Interviewer: What is the target?

Designer: GldH, a gliding motility-associated lipoprotein from Porphyromonas, possibly just one domain of it.

Interviewer: And the site?

Designer: Mainly strands and neighboring loops, with aromatic, aliphatic and charged side chains facing a helical, 92-residue minibinder. All structures and outcomes here are computational predictions, not measurements.

Interviewer: The target sequence is: MRRIPRQVHRLLLLLLFLTLAMGCRGAREEGTYYAFQELTDGVWKQNMAVRFQLLFTSRASLHQIQIALRMDNRMEQMNLSLKAELQRNGYTYYTDTLRFHLADQPERWLRPGVLFHEYQAGLARALKMPYTGLFELRLTTLDERPLTGITAVGLRMKERP

The starting binder is: GEKARLKRYLRQLDDETLEVKFAAGREAVARGEVPPERYGKQAIVIHFIYNILHGRAEARGDERTMRTLSRQHEASLSRLAPLIQAAEEAAQ

Folding the sequences together gives this model.
Amino acid sequence: MRRIPRQVHRLLLLLLFLTLAMGCRGAREEGTYYAFQELTDGVWKQNMAVRFQLLFTSRASLHQIQIALRMDNRMEQMNLSLKAELQRNGYTYYTDTLRFHLADQPERWLRPGVLFHEYQAGLARALKMPYTGLFELRLTTLDERPLTGITAVGLRMKERP
Amino acid sequence: GEKARLKRYLRQLDDETLEVKFAAGREAVARGEVPPERYGKQAIVIHFIYNILHGRAEARGDERTMRTLSRQHEASLSRLAPLIQAAEEAAQ
């Protein structure tokens, strides 16, 4: 009459199968690195650098680097700009200005697994490093006022042969 | 190569084993117990384990774990970076 444990087990097995299938599809592509950093109180002050330590393991490889921004509902600007500097020992090996168009993107940052896809700007398409090892990427805002509503900054680096 | 074999080996390990190795590697950095000749390899091992664990957390939608791993990884590499730099300068 009551309780059909076999039906519950079958549902659990189906959920497990679906989870395994989704997991296989979500495997991280070879040579891809992700990192992100949360900003305290969702504010990026003008004198604050967001820093990523990037490990380069090959001089022969070309690297694609993308920066992503997570926003909340406080962001008022439709555009912003960042200065990016890739540094080691106080020497800058690469610099660029990143421009972001923010329309239609803030809500996507609140969804699991969508850290780098909605507000992306390419720092480099095919960066080749003179040395292997650790370099520091420094990101600073070029806006005249503190940026409110940026809750996280993400980085994706993909190594290409 | 040696790095490719290491990466393949680590990818075969489950999360629990990788988390133990990740913690041990990070703790050695924090305590200053890594000898200078191993700074580079320490960074590579920490980076590989991080990338595997973070990718698995991403695949299951576990943002809390992803945030924790990112903080832990960045803290360790930030400590190693100046040490690697100093060791490279001393070798000149």
């Amino acid at each position: 009459m009551r309780r059909i444990p076999r039906q519950v087990h079958r549902l659990l097995l189906l959920l497990l199968f679906l989870t395994l299938a989704m997991g296989c599809r979500g495997a991280r592509e070879e040579g891809t690195y992700y990192a992100f950093q949360e900003l305290t109180d969702g504010v990026w002050k003008q004198n604050m650098a967001v820093r990523f330590q990037l490990l380069f393991t090959s001089r022969a490889s070309l690297h694609q680097i993308q920066i992503a921004l997570r926003m909340d509902n406080r962001m008022e600007q439709m555009n912003l700009s960042l200065k990016a500097e890739l540094q080691r020992n106080g020497y800058t090996y690469y610099t660029d200005t990143l421009r972001f168009h923010l329309a239609d993107q803030p809500e996507r940052w609140l969804r699991p697994g969508v850290l780098f896809h909605e507000y992306q700007a390419g720092l480099a398409r095919a960066l080749k490093m003179p040395y292997t090892g650790l370099f520091e990427l420094r990101l600073t805002t070029l806006d005249e006022r503190p940026l409110t509503g940026i809750t996280a900054v993400g980085l994706r680096m993909k190594e290409r042969p | 190569g040696e790095k490719a074999r290491l990466k393949r080996y680590l990818r075969q390990l489950d999360d629990e084993t990788l988390e133990v190795k990740f913690a041990a590697g990070r703790e050695a950095v924090a305590r200053g117990e890594v000898p200078p000749e191993r700074y580079g390899k320490q960074a590579i091992v920490i980076h590989f384990i991080y990338n595997i664990l973070h990718g698995r957390a991403e695949a299951r939608g576990d943002e809390r774990t992803m945030r924790t791993l990112s903080r832990q990884h960045e803290a360790s590499l930030s400590r190693l970076a100046p040490l690697i730099q100093a060791a490279e300068e001393a070798a000149q």

Each step is compared with the reference, the best design so far. What comes of binder substitutions H to L at position 54 and L to I at 80?

Designer: Predicted affinity is lower. On helix 3, leucine still rests against the target's Y34 but cannot keep histidine's hydrogen bond to R28, and binder N51 loses that arginine too. Position 80 makes no steady contact either way, so the polar losses are the likelier cause.

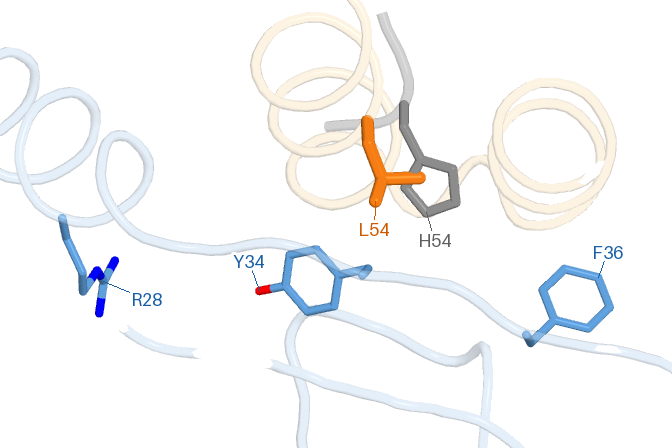
H to L at 54 near target R28, Y34 and F36, with the old side chain gray, the new orange and the target blue. Here and below, any dashes link polar atoms that lie close in one sampled model; only those that persist from model to model count as bonds in the text.

Interviewer: What about E to L at 63 and Q to S at 85, on helix 4?

Designer: That ranks worse. Leucine gives up a salt bridge to the target's R70, while serine swaps packing against target N89 for a hydrogen bond. Either could be responsible.

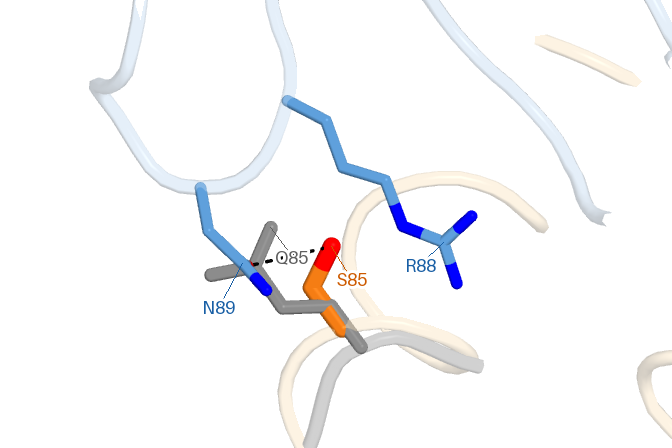
Q to S at 85, with target R88 and N89.

Interviewer: And K to L at 7 with N to L at 51?

Designer: The predicted effect is negative. Position 7, on helix 1, loses its salt bridge to target E30. Position 51 trades hydrogen bonds to target R28 and the T32 backbone for packing on E29. The binder shifts, and its H54 and E58 also release R28, suggesting that leucines suit this polar patch poorly.

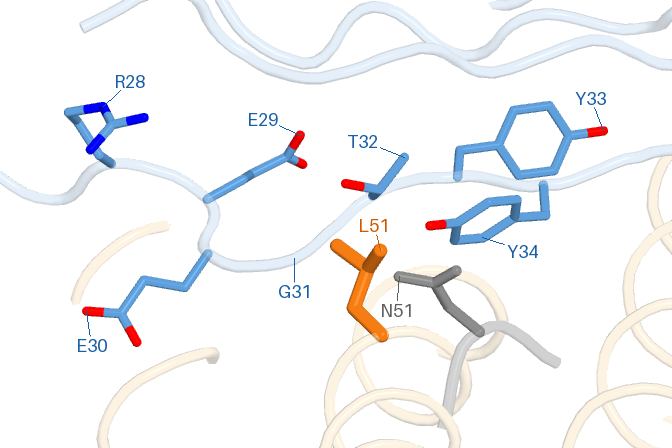
N to L at 51, with target R28 through Y34.

Interviewer: Next, K to R at 7 and H to M at 73?

Designer: The pair ranks worse. In a shifted pose, arginine pairs with target E159 instead of E30. Methionine, on helix 4, keeps histidine's packing against target Y33 without the hydrogen bond, and binder N51 and H54 lose their bonds to R28.

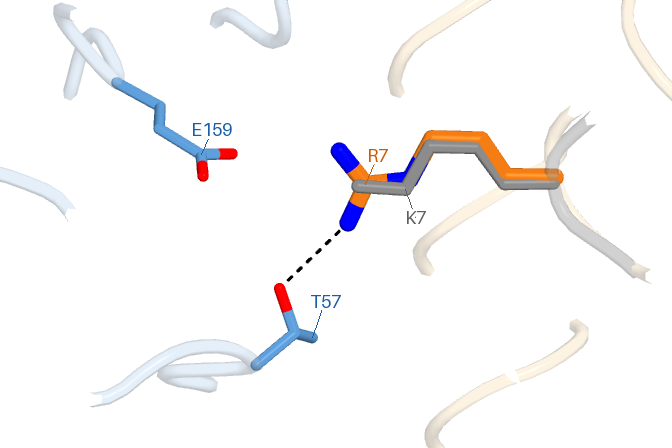
K to R at 7 near target T57 and E159, with the old binder laid onto the new pose.

Interviewer: How about A to G at 43 and E to L at 88?

Designer: Predicted affinity is far lower, and no reliable pose emerges. In the reference, A43 grazes target L55 and E88 forms a salt bridge with target R88. Glycine may loosen helix 3, and leucine removes the charge, but their effects can't be separated.

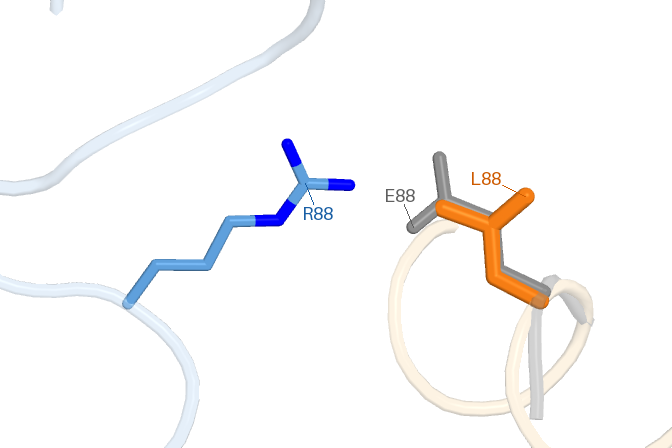
E to L at 88 near target R88, with the variant laid onto the earlier pose.

Interviewer: What of E to Y at 63, S to A at 70 and E to Q at 88?

Designer: The ranking is essentially unchanged, so the reference stays. Alanine packs against target F36 as serine did. The salt bridges to target R70 and R88 both disappear, suggesting that neither is indispensable.

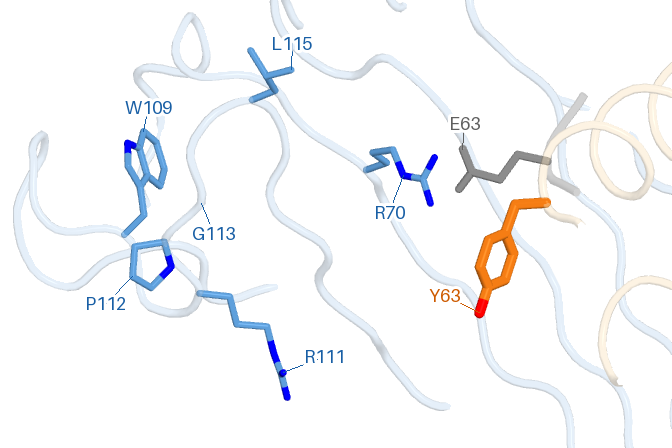
E to Y at 63, with target R70, W109 and nearby residues.

Interviewer: And K to R at 7 with S to N at 70?

Designer: Predicted affinity is higher, and this becomes the reference. Arginine keeps the salt bridge to target E30 and adds packing. Asparagine's longer, polar side chain hydrogen-bonds to the target's F36 backbone, where serine only packed, although binder H73 loses its bond to Y33. The same arginine appeared in a worse design, so I can't credit it alone.

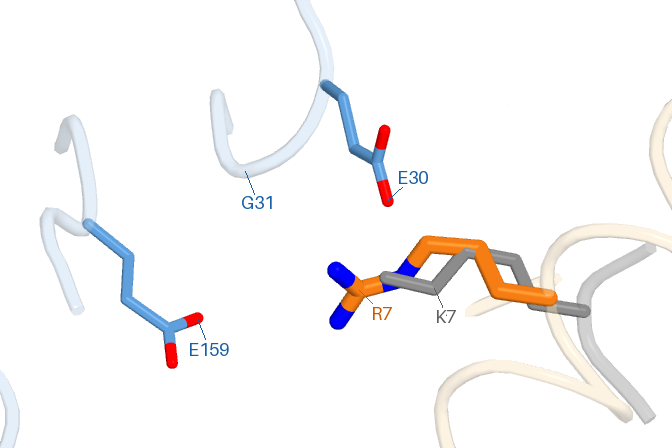
K to R at 7, with target E30, G31 and E159.

Interviewer: Then R to K at 11, R to K at 38 and H to V at 47?

Designer: The predicted effect is positive, and all three carry forward. K11 preserves the salt bridge to target E30, though binder R7 loses its own. Position 38 has no steady target contact. Valine, on helix 3, packs against target Y33 and L55 as histidine did, and may suit that hydrophobic surface better. Binder H73 also regains its bond to Y33, and N70 adds packing against F36.

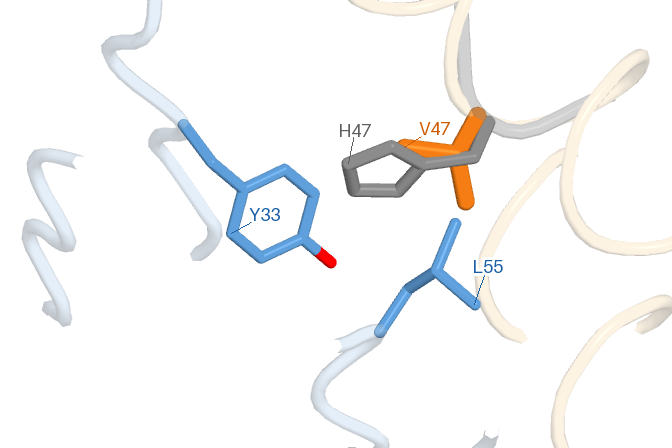
H to V at 47, with target Y33 and L55.

Interviewer: What happens with K to R at 11 and E to V at 74?

Designer: Predicted affinity is about level, so neither is kept. Arginine pairs with target E30 much as lysine does, with some added packing. On helix 4, E74 only brushes target Q37, so valine's lack of contact probably costs little.

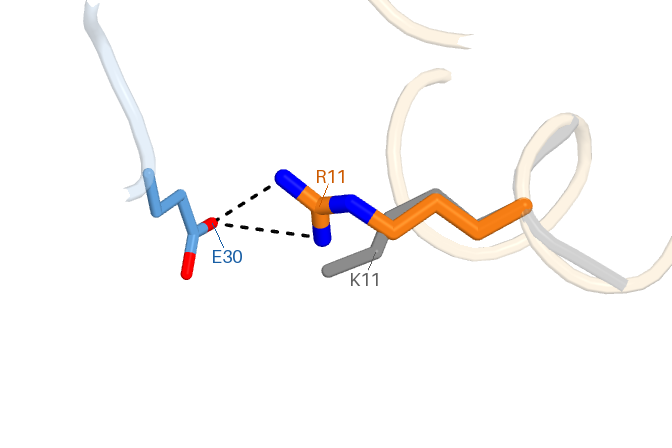
K to R at 11 near target E30, with the old binder laid onto the new pose.

Interviewer: And E to M at 58, L to M at 77 and Q to M at 85?

Designer: That ranks far worse, with no dependable pose. In the reference, E58 pairs with target R28, L77 lies against Q53 and L134, and Q85 against N89. Methionine has neither glutamate's charge nor leucine's branched shape, but no single culprit can be identified.

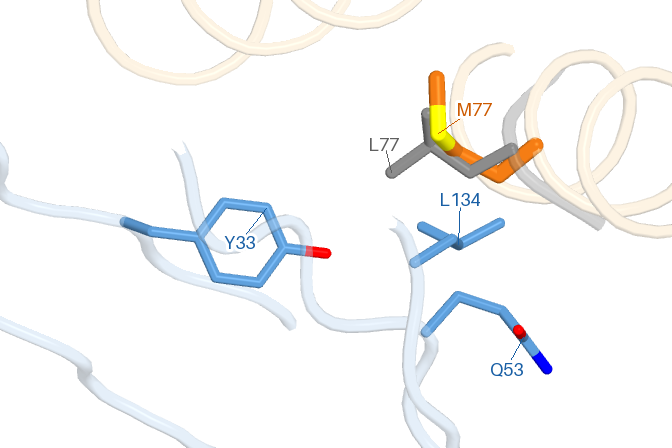
L to M at 77, with target Y33, Q53 and L134.

Interviewer: How about K to F at 11, A to Q at 43 and L to F at 80?

Designer: The predicted effect is strongly negative, and the binder's placement is uncertain. Phenylalanine cannot replace K11's salt bridge to target E30. Binder A43 and L80 both sit by target L134, where larger side chains might crowd the interface.

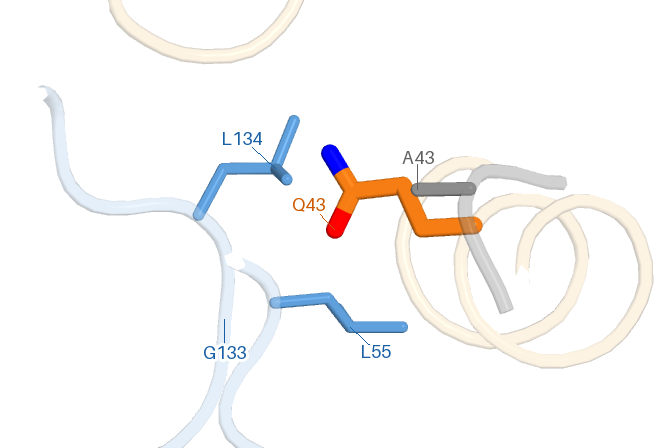
A to Q at 43 near target L55, G133 and L134, with the variant laid onto the earlier pose.

Interviewer: What does E to Q at 74 do?

Designer: It ranks better and becomes the reference. Glutamate barely reaches target Q37, whereas glutamine hydrogen-bonds to Y33 and the Q53 backbone. Its neutral amide can donate as well as accept hydrogen bonds, which plausibly explains the gain. Binder N51 also recovers its bonds to target R28 and T32.

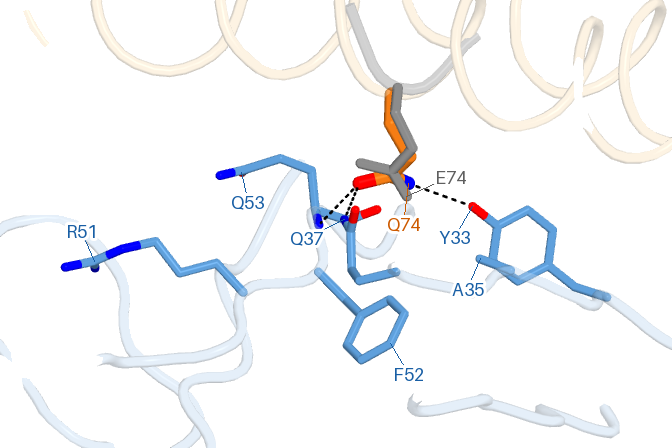
E to Q at 74, with target residues including Y33, Q37 and Q53.

Interviewer: And K to P at 3, E to L at 58 and L to Q at 77?

Designer: Predicted affinity is lower. Proline loses lysine's packing and backbone bond with target T57, and glutamine loses leucine's contact with L134. Position 58's salt bridge to target R28 goes, as do the bonds from binder N51 and H54, hinting that these contacts support one another.

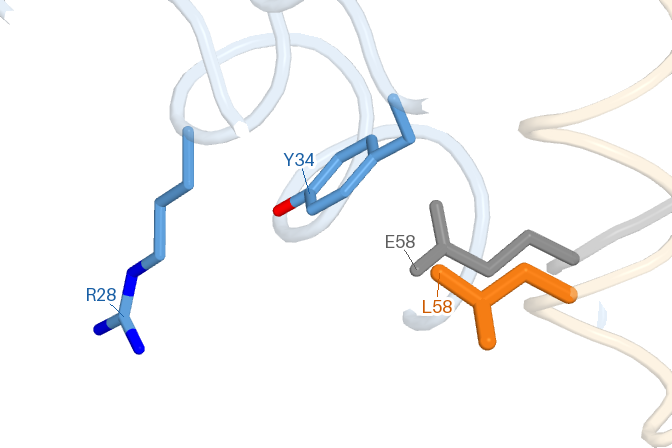
E to L at 58, with target R28 and Y34.

Interviewer: What about A to M at 43 and E to K at 88?

Designer: This ranks much worse. Methionine touches target L55 as well as L134, but binder I44, F48 and I84 lose their packing, perhaps pushed away by its bulk. Lysine gives up glutamate's bonds to target R88 and N89 and puts a positive charge beside that arginine, where repulsion is expected.

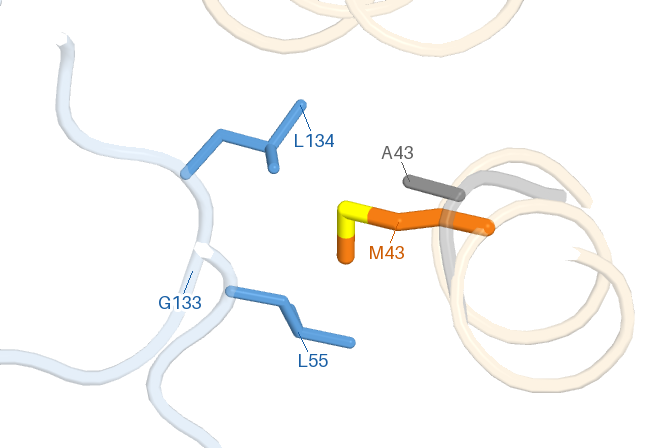
A to M at 43, with target L55, G133 and L134.

Interviewer: And A to S at 43 with N to F at 51?

Designer: Predicted affinity is much lower. Serine keeps alanine's contact with target L134. Phenylalanine lies along target G31, T32 and Y33 but cannot make asparagine's hydrogen bonds, and binder H54 and E58 lose R28. That echoes leucine at 51, though serine may contribute.

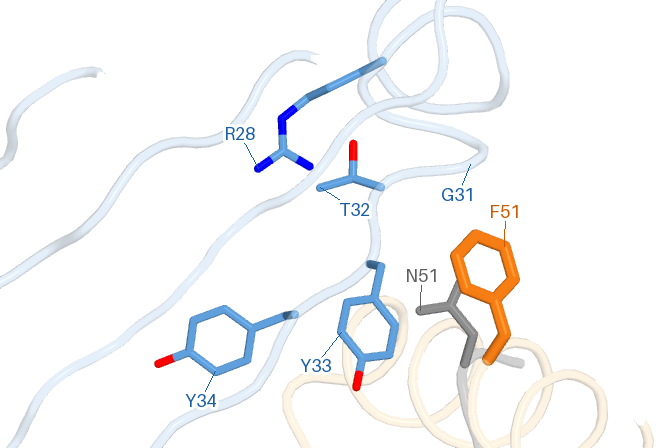
N to F at 51, with target R28 and G31 through Y34.

Interviewer: What of V to I at 47, Y to M at 50 and M to I at 66?

Designer: The predicted effect is sharply negative, leaving no trustworthy pose. In the reference, Y50 packs against target Y33 and hydrogen-bonds to the Y34 backbone, which methionine probably cannot mimic. Isoleucine also adds bulk where V47 meets target Y33 and L55, while M66 only skims F36.

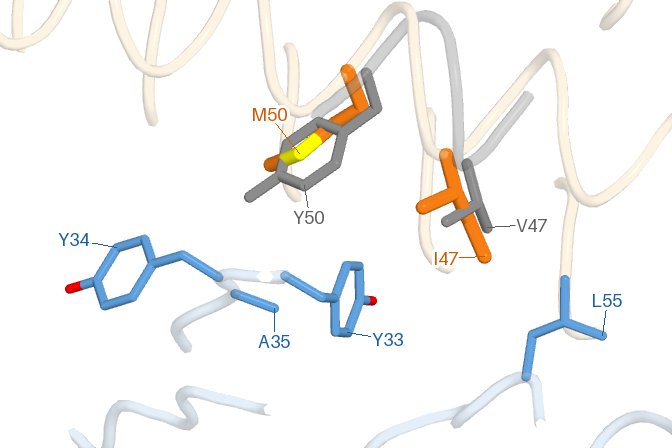
V to I at 47 and Y to M at 50, with target Y33, Y34, A35 and L55.

Interviewer: Which design is best overall?

Designer: The one carrying R7, K11, K38, V47, N70 and Q74. It ranks far better than the start, with a confidently predicted interface: GEKARLRRYLKQLDDETLEVKFAAGREAVARGEVPPEKYGKQAIVIVFIYNILHGRAEARGDERTMRTLNRQHQASLSRLAPLIQAAEEAAQ

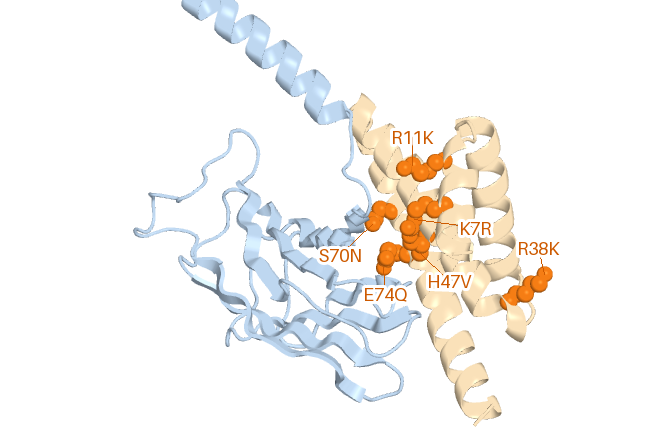
The final complex, with the target pale blue, the binder pale orange and side chains differing from the start as orange spheres.

Interviewer: So what does this target want from a binder?

Designer: The predictions favor polar partners for target R28, supplied by binder N51, H54 and E58, and a positive side chain at 11 for target E30. Around target Y33 and L55, they favor compact valine at 47, with Y50 and H73 combining ring packing and hydrogen bonds. Target L134 appears to suit small A43 and aliphatic L77 and I84. Amides at binder positions 70 and 74 reach the target's strand backbone, though only Q74's benefit is isolated.

They disfavor hydrophobic replacements around target R28, a positive charge facing target R88, and replacing binder A43. Those warnings come from combined substitutions, so they are less certain for any single position.